# Fitting an antibody to a bacterial single-stranded DNA-binding protein

This mostly helical site mixes exposed hydrocarbon with amides and charges of both signs. A binder has to cover the greasy patches without burying polar groups that lack a partner. The target is a bacterial single-stranded DNA-binding protein, and the binder is an antibody Fv. All structures and outcomes here come from computational prediction, so real binding may differ.

Target sequence: MIDVNKLLEEAIRETENLKEGEVFLVRDLFKGYMWNRIAVNERLLLGILFLNYVHTNKGCLQAIEKTSSHQQKYKKTQRY

Starting design: VH: EVQLVQSGAEVKKPGASVKVSCKASGYTFRYALIYWVRQAPGQGLEWIGEIKLRSGSANFNEKFKSRATLTVDTSTSTAYLELSSLRSEDTAVYYCARVFPSTYWGQGTLVTVSS VL: DIQMTQSPSSLSASVGDRVTITCKASQNIERVLAWFQQKPGKAPKGLIYSAFVLQSGVPSRFSGSGSGTDFTLTISSLQPEDFATYYCQQLYSLPLTFGQGTKVEIK

Predicted structure:
């Protein structure tokens, strides 16, 4: 079983590589093959935990409007 | 296992300052937050402010903004709260907490402000 | 500021009872809510984060639910060690705020 908290840490670390103003989905923070290895229920939990992190850590990332398919979008607002 | 250890109890006179330390041991993700909360005797919990471990960027409850300073020493994994111009109403147990993804609390530091 | 209102303020229950504590936010906080347990003279202890995720080492009799403005902490079968005060906290926006607490007493 993959530890979703470790996936969360990996996703957050990857946001360091984003430039200010870039818009992304959580899946964009992983290589495609790595994302495909994550079970659907774990992806859903990861999405919830990442959104929680964005709100809790205020000022670095911003949750913005969802895509037309209801995926949560984010924007990099400040560098780490 | 995450553990937060705070400095010992302090007795201060009105007008003085106090500096409480909070040392994190065990794994602490560097993007985590340390926040500070106080609890006056018999009262609920009141958020003072927070600091990002990586950047040292801090946010404060407006009530404390003029008197509180938050710092972090990443080399020792230690966060500090300094509260100045103490009043008797500042008598409380002061807690640090690490937030990521869940919250771990320090043991608390009693600060007593009396004449 | 987002106000967090808990109910009830206190309750008495017997070992084995199902206990339900509610927390209402004055604004939508999505799922950005945590639950804590505090025993007299002790620091708070994390129970639940993200409204429903059980913190490591917390017994499975604890569960959380809700999103938006209405949240619930449930203890499915109350144990003697669950005698404590319980707090909710929103972490959605600054300033961070806590509910006023719910004291759980064992009959």
């Amino acid at each position: 079983m993959i530890d979703v908290n470790k996936l969360l840490e990996e996703a957050i670390r990857e946001t360091e590589n984003l430039k200010e103003g870039e818009v992304f989905l959580v899946r964009d923070l992983f290589k495609g093959y790595m994302w495909n290895r994550i079970a659907v229920n774990e992806r859903l939990l990861l999405g919830i935990l990442f959104l929680n992190y964005v709100h809790t850590n205020k000022g670095c990332l911003q949750a913005i409007e969802k895509t037309s398919s209801h995926q949560q979008k984010y924007k990099k607002t400040q560098r780490y | 296992e995450v553990q937060l250890v705070q400095s010992g109890a302090e007795v201060k006179k009105p007008g003085a300052s106090v500096k409480v330390s909070c040392k994190a041991s065990g794994y602490t993700f560097r993007y985590a937050l340390i926040y500070w909360v106080r609890q006056a005797p018999g009262q609920g919990l009141e958020w003072i402010g927070e600091i990002k471990l990586r950047s040292g960027s801090a946010n404060f409850n407006e009530k404390f903004k003029s008197r509180a300073t938050l710092t972090v020493d990443t080399s020792t994994s230690t966060a500090y709260l300094e509260l100045s111009s103490l009043r008797s109403e500042d008598t409380a147990v002061y807690y640090c907490a690490r937030v990521f993804p869940s919250t771990y609390w320090g043991q608390g530091t009693l600060v007593t402000v009396s004449s | 500021d987002i106000q967090m209102t808990q109910s009830p303020s206190s309750l008495s229950a017997s070992v084995g009872d199902r206990v339900t504590i509610t927390c209402k936010a004055s604004q939508n906080i999505e799922r950005v809510l945590a639950w804590f347990q505090q025993k007299p003279g002790k620091a708070p202890k994390g129970l639940i984060y993200s409204a429903f995720v059980l913190q490591s080492g917390v017994p499975s009799r604890f569960s959380g639910s809700g999103s938006g403005t209405d949240f619930t902490l449930t203890i499915s079968s109350l144990q003697p060690e669950d005698f404590a005060t319980y707090y909710c906290q929103q972490l959605y926006s600054l300033p961070l705020t806590f509910g006023q607490g719910t004291k759980v007493e064992i009959k």

Residues are numbered sequentially along each chain, not by an antibody convention. Initially, the heavy chain covers the target helix carrying E9, I12 and E16, while the light chain lies along the target from I48 to K58. Each round is compared with the baseline, the best design so far.

## Round 1: heavy F29H

With heavy F29H in CDR-H1, predicted affinity is essentially unchanged, and the baseline stands. Phenylalanine rests against target E9 and I12, whereas the smaller histidine reaches only E9. New light-chain contacts with target I48 and L51 may offset the loss.

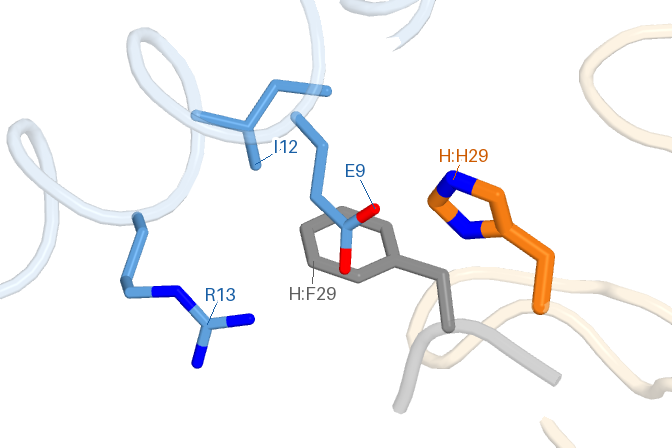
Heavy F29H beside target E9, I12 and R13, with the old side chain gray, the new one orange and target residues blue. Only one of the repeated predictions is pictured each time, with dashes for its possible hydrogen bonds; the discussion ignores those that don't recur across predictions.

## Round 2: light Y49D

The modelled interface deteriorates with the framework mutation light Y49D, which is dropped. Tyrosine covers target L49, but aspartate finds no lasting partner. A short, charged side chain is probably a poor neighbour for leucine.

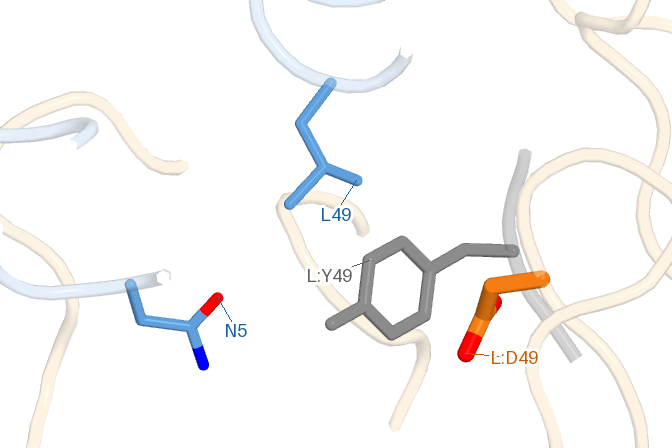
Light Y49D with target N5 and L49.

## Round 3: heavy V99Q

Heavy V99Q, in CDR-H3, increases predicted affinity and enters the baseline. Valine has no stable target contact, and glutamine only grazes target T56. Elsewhere, light E30 gains a hydrogen bond to target H55, and light R31 a backbone hydrogen bond to target N52. The benefit may therefore be indirect, through the seating of the light chain.

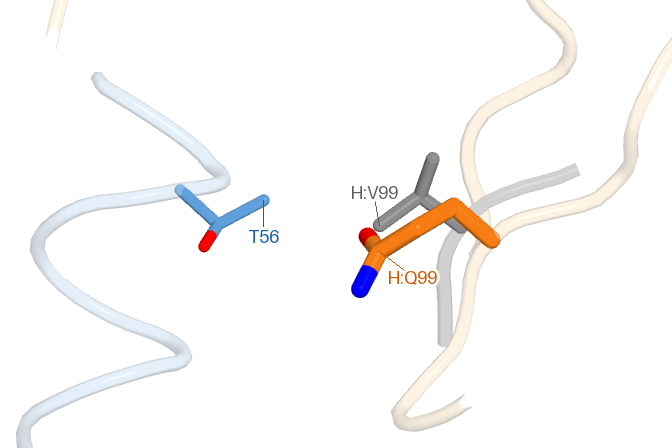
Heavy V99Q near target T56.

## Round 4: heavy F29Y

Predicted affinity decreases sharply with heavy F29Y, so phenylalanine stays. Tyrosine keeps target E9 but loses I12, while heavy Y27 and F100 stop packing against E9. Histidine gave up I12 without penalty, so that loss alone is an unlikely cause. The added hydroxyl may be hard to accommodate, displacing neighbouring rings.

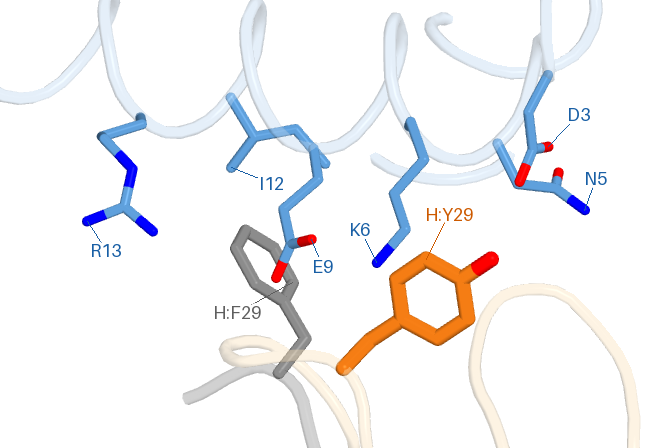
Heavy F29Y among target D3, N5, K6, E9, I12 and R13.

## Round 5: heavy R54H

Heavy R54H, in CDR-H2, leaves the modelled interface about as good as before and is not adopted. Arginine forms a salt bridge with target E16 but sits near the positive target R79. Histidine merely brushes target Y80. Losing an attraction and a repulsion together may roughly balance.

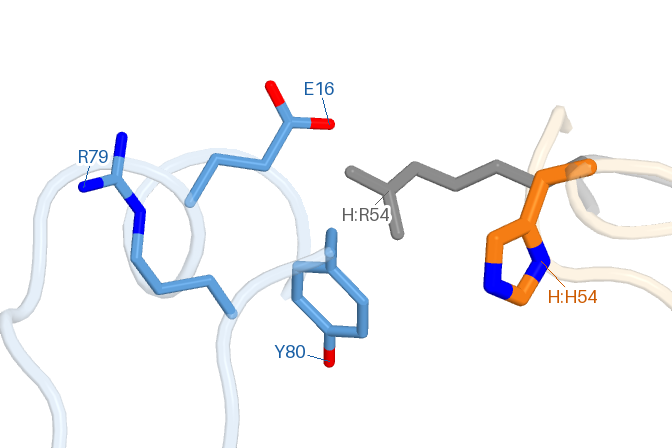
Heavy R54H with target E16, R79 and Y80.

## Round 6: light V32A

Light V32A, in CDR-L1, decreases predicted affinity and is set aside. Valine fits against target N52 and H55, while alanine barely reaches N52. Light E30 and L91 also lose packing, suggesting that valine's branch supports the surrounding fit.

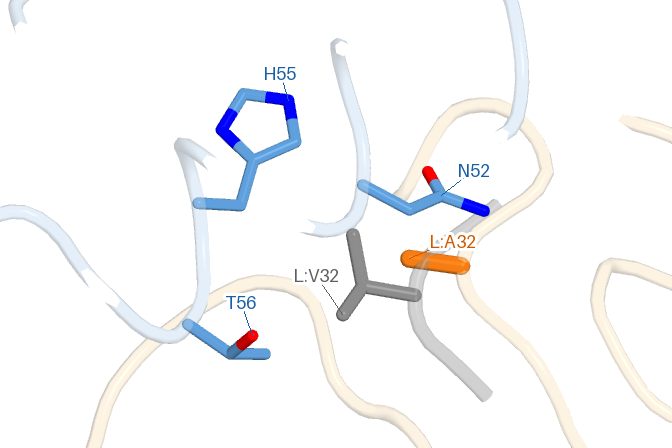
Light V32A facing target N52, H55 and T56.

## Round 7: heavy F29Y + light V53L

Combining heavy F29Y with light V53L in CDR-L2 makes the modelled interface deteriorate greatly, and neither is kept. Leucine settles on target L45, which valine only skims. Tyrosine again loses target I12, this time touching N5 as well as E9. F29Y alone causes a large decline, so it could account for this one, leaving leucine's own effect unknown.

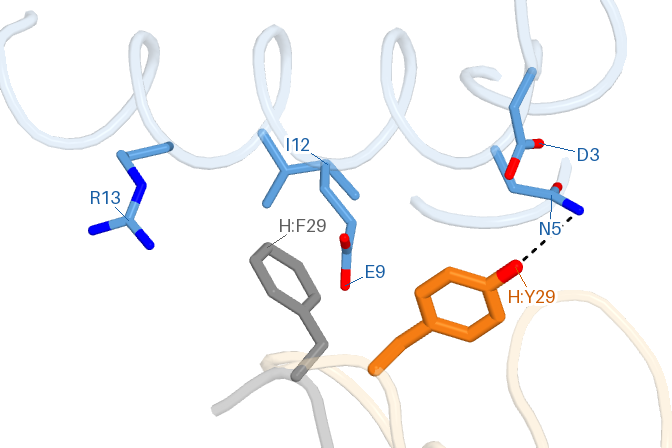
Heavy F29Y with target D3, N5, E9, I12 and R13.

## Round 8: light E30T + light Y49D

Light E30T in CDR-L1, together with light Y49D, brings a large decrease in predicted affinity, and the baseline holds. Threonine loses glutamate's hydrogen bond to target H55. Aspartate gives up both the cover over target L49 and the hydrogen bond that tyrosine now makes to target N5. Y49D is already known to be unfavorable in the model, but E30T's share is not isolated.

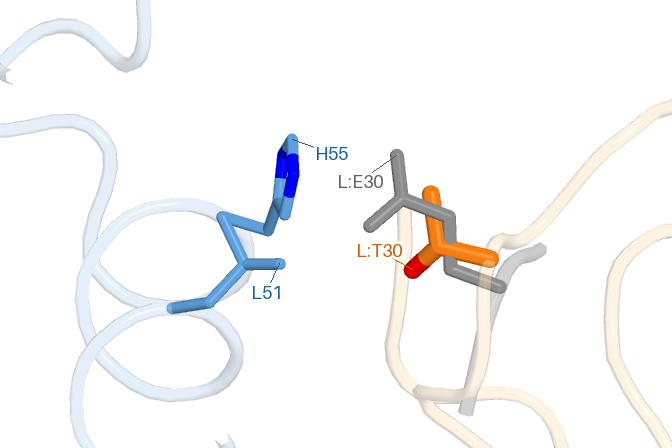
Light E30T near target L51 and H55.

## Round 9: heavy R54P + light V32A

The modelled interface deteriorates under heavy R54P + light V32A, and both are discarded. Proline abandons the salt bridge to target E16, and alanine again withdraws from target H55. Since V32A is unfavorable by itself, the result says little about proline.

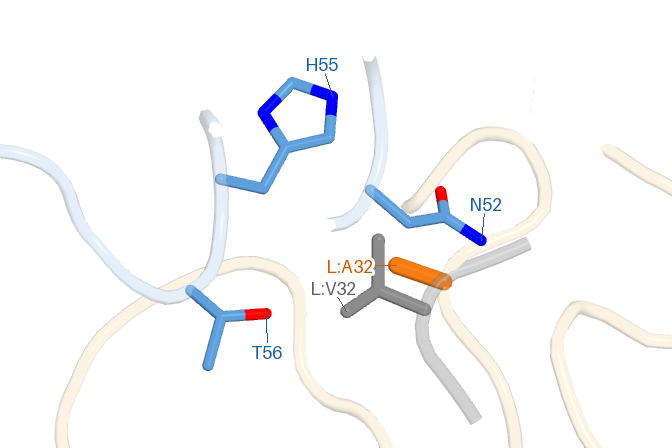
Light V32A with target N52, H55 and T56.

## Round 10: light F52M

Predicted affinity holds roughly steady with light F52M in CDR-L2, so the baseline is retained. Phenylalanine spans target L45 and I48, while methionine touches only I48. A flexible hydrophobic chain apparently serves about as well as a ring here.

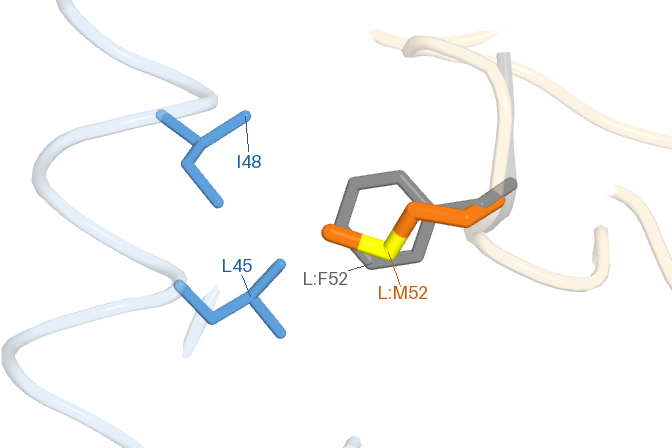
Light F52M beside target L45 and I48.

## Round 11: heavy P101T

The modelled interface improves with heavy P101T in CDR-H3, and this mutation is carried forward. Proline lies against target N5 and L8 but cannot donate a hydrogen bond. Threonine trades that packing for a hydrogen bond to N5, plausibly a better match for an amide. Heavy K52 also gains a hydrogen bond to the backbone of target K58.

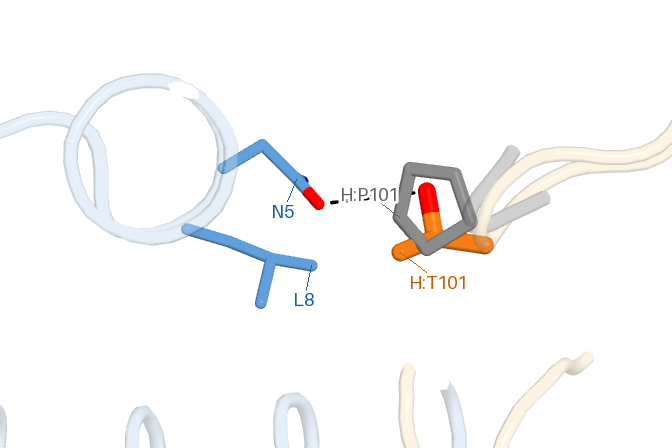
Heavy P101T with target N5 and L8.

## Round 12: heavy T101H

Heavy T101H decreases predicted affinity, so threonine remains. Histidine packs against target N5 and L8, as proline did, without the hydrogen bond. The comparison suggests that a well-placed polar group matters more here than contact area.

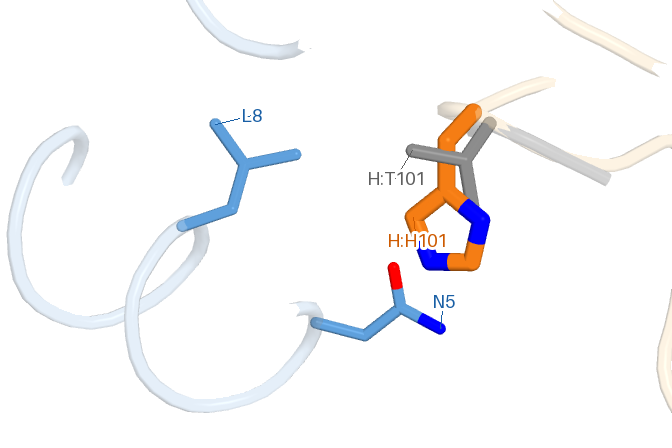
Heavy T101H with target N5 and L8.

## Round 13: heavy L33T

Heavy L33T, in CDR-H1, makes no appreciable difference to predicted affinity and is left out. Leucine lightly touches target T56 and N57, and threonine only N57. Heavy K52 exchanges hydrogen-bond partners nearby, suggesting that this polar region has comparable alternative arrangements.

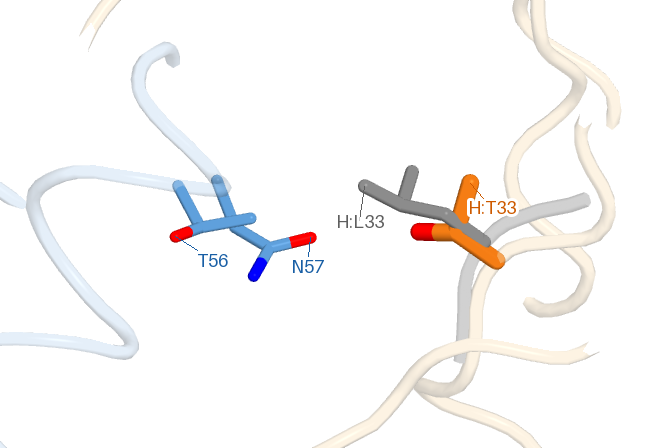
Heavy L33T near target T56 and N57.

## Round 14: light S50I

With light S50I in CDR-L2, the modelled interface deteriorates markedly, and serine is kept. Isoleucine packs against target I48, L49 and N52, but sacrifices serine's hydrogen bond to N52. Light R31 and V32 lose their contacts with N52 too. The added bulk probably disrupts the arrangement around this amide.

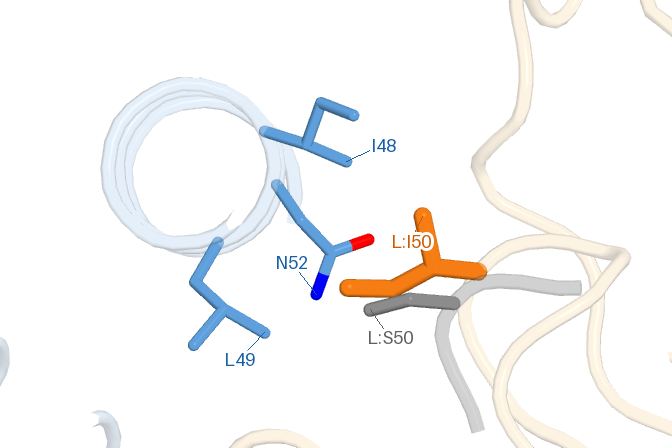
Light S50I against target I48, L49 and N52.

## Round 15: heavy Q99R

Predicted affinity decreases with heavy Q99R, leaving glutamine in place. Arginine turns a glancing contact with target T56 into a hydrogen bond, but light L91 loses its packing on T56 and heavy K52 its packing on target N57. The larger, charged side chain may disturb more than its bond repays.

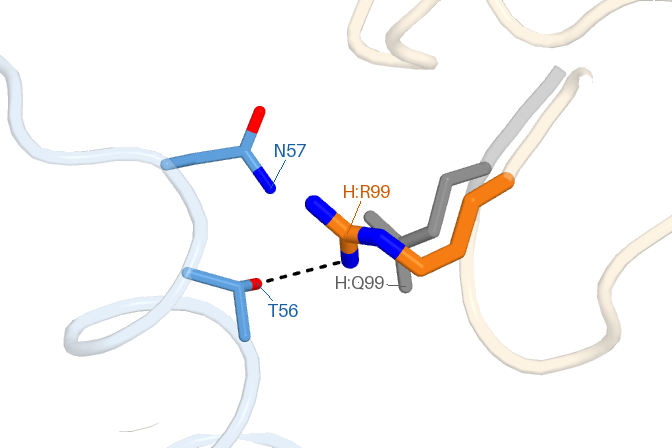
Heavy Q99R with target T56 and N57.

## Round 16: heavy S55M + light L94E

Pairing heavy S55M in CDR-H2 with light L94E in CDR-L3 increases predicted affinity, and both join the baseline. Serine has no persistent contact, whereas methionine reaches the target's loop residues C60 and Y80. Glutamate replaces leucine's faint touch on target K58 with a salt bridge. Both changes make chemical sense, but neither is tested alone, so the credit cannot be divided.

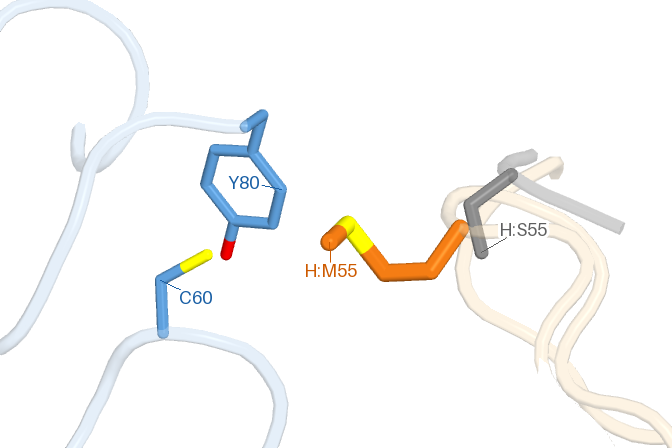
Heavy S55M beside target C60 and Y80.

## Round 17: light S93G

The modelled interface is effectively unchanged by light S93G in CDR-L3, which is not taken forward. Serine and glycine both barely meet target K58, so this side chain seems to contribute little.

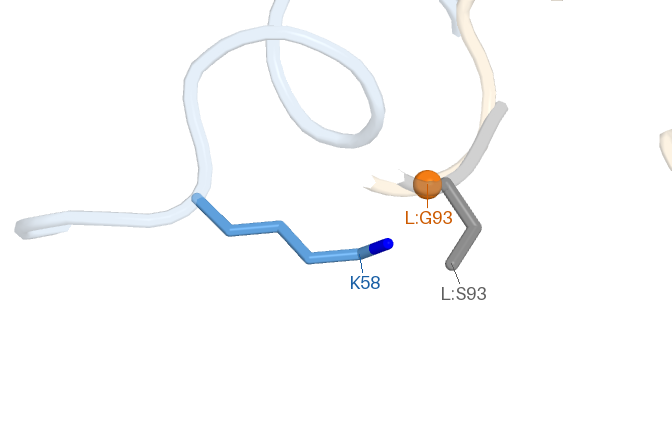
Light S93G near target K58.

## The final design

The best design carries heavy V99Q + P101T + S55M and light L94E. Its predicted affinity is far higher than that of the starting design, and its interface is modelled with confidence.

Final sequence: VH: EVQLVQSGAEVKKPGASVKVSCKASGYTFRYALIYWVRQAPGQGLEWIGEIKLRMGSANFNEKFKSRATLTVDTSTSTAYLELSSLRSEDTAVYYCARQFTSTYWGQGTLVTVSS VL: DIQMTQSPSSLSASVGDRVTITCKASQNIERVLAWFQQKPGKAPKGLIYSAFVLQSGVPSRFSGSGSGTDFTLTISSLQPEDFATYYCQQLYSEPLTFGQGTKVEIK

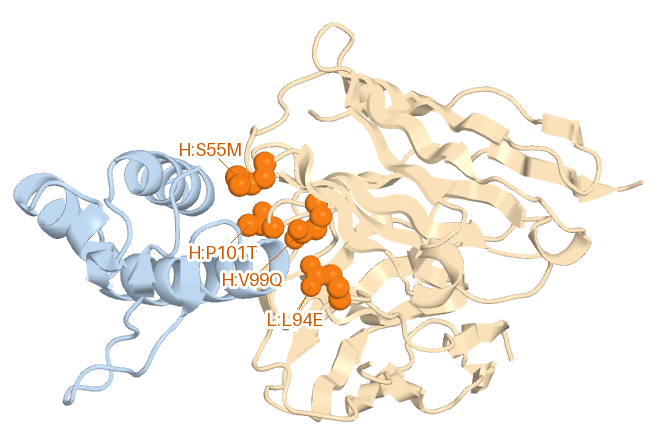
The final complex, with the target pale blue, the binder pale orange and side chains that differ from the start as orange spheres.

## What this target wants

The predictions favor aromatic cover from heavy Y27, F29, Y31 and F100 over the target surface around E9 and I12, with heavy R30 and R54 pairing with target E16. Light Y49 covers target L49, light V32 fills the space by target N52 and H55, and either phenylalanine or methionine at light 52 suits target I48.

Target amides appear to prefer small hydrogen-bonding partners: heavy T101 for N5 and light S50 for N52. Glutamine is favored at heavy 99, near target T56, and light E30 offers a partner to target H55. At the target's loops, the model favors the combination of heavy M55 against C60 and Y80 with light E94 opposite K58.

The predictions argue against tyrosine at heavy 29, arginine at heavy 99, histidine at heavy 101, alanine at light 32, aspartate at light 49 and isoleucine at light 50. In these models, a new contact can fail to help when the neighbouring residues lose theirs.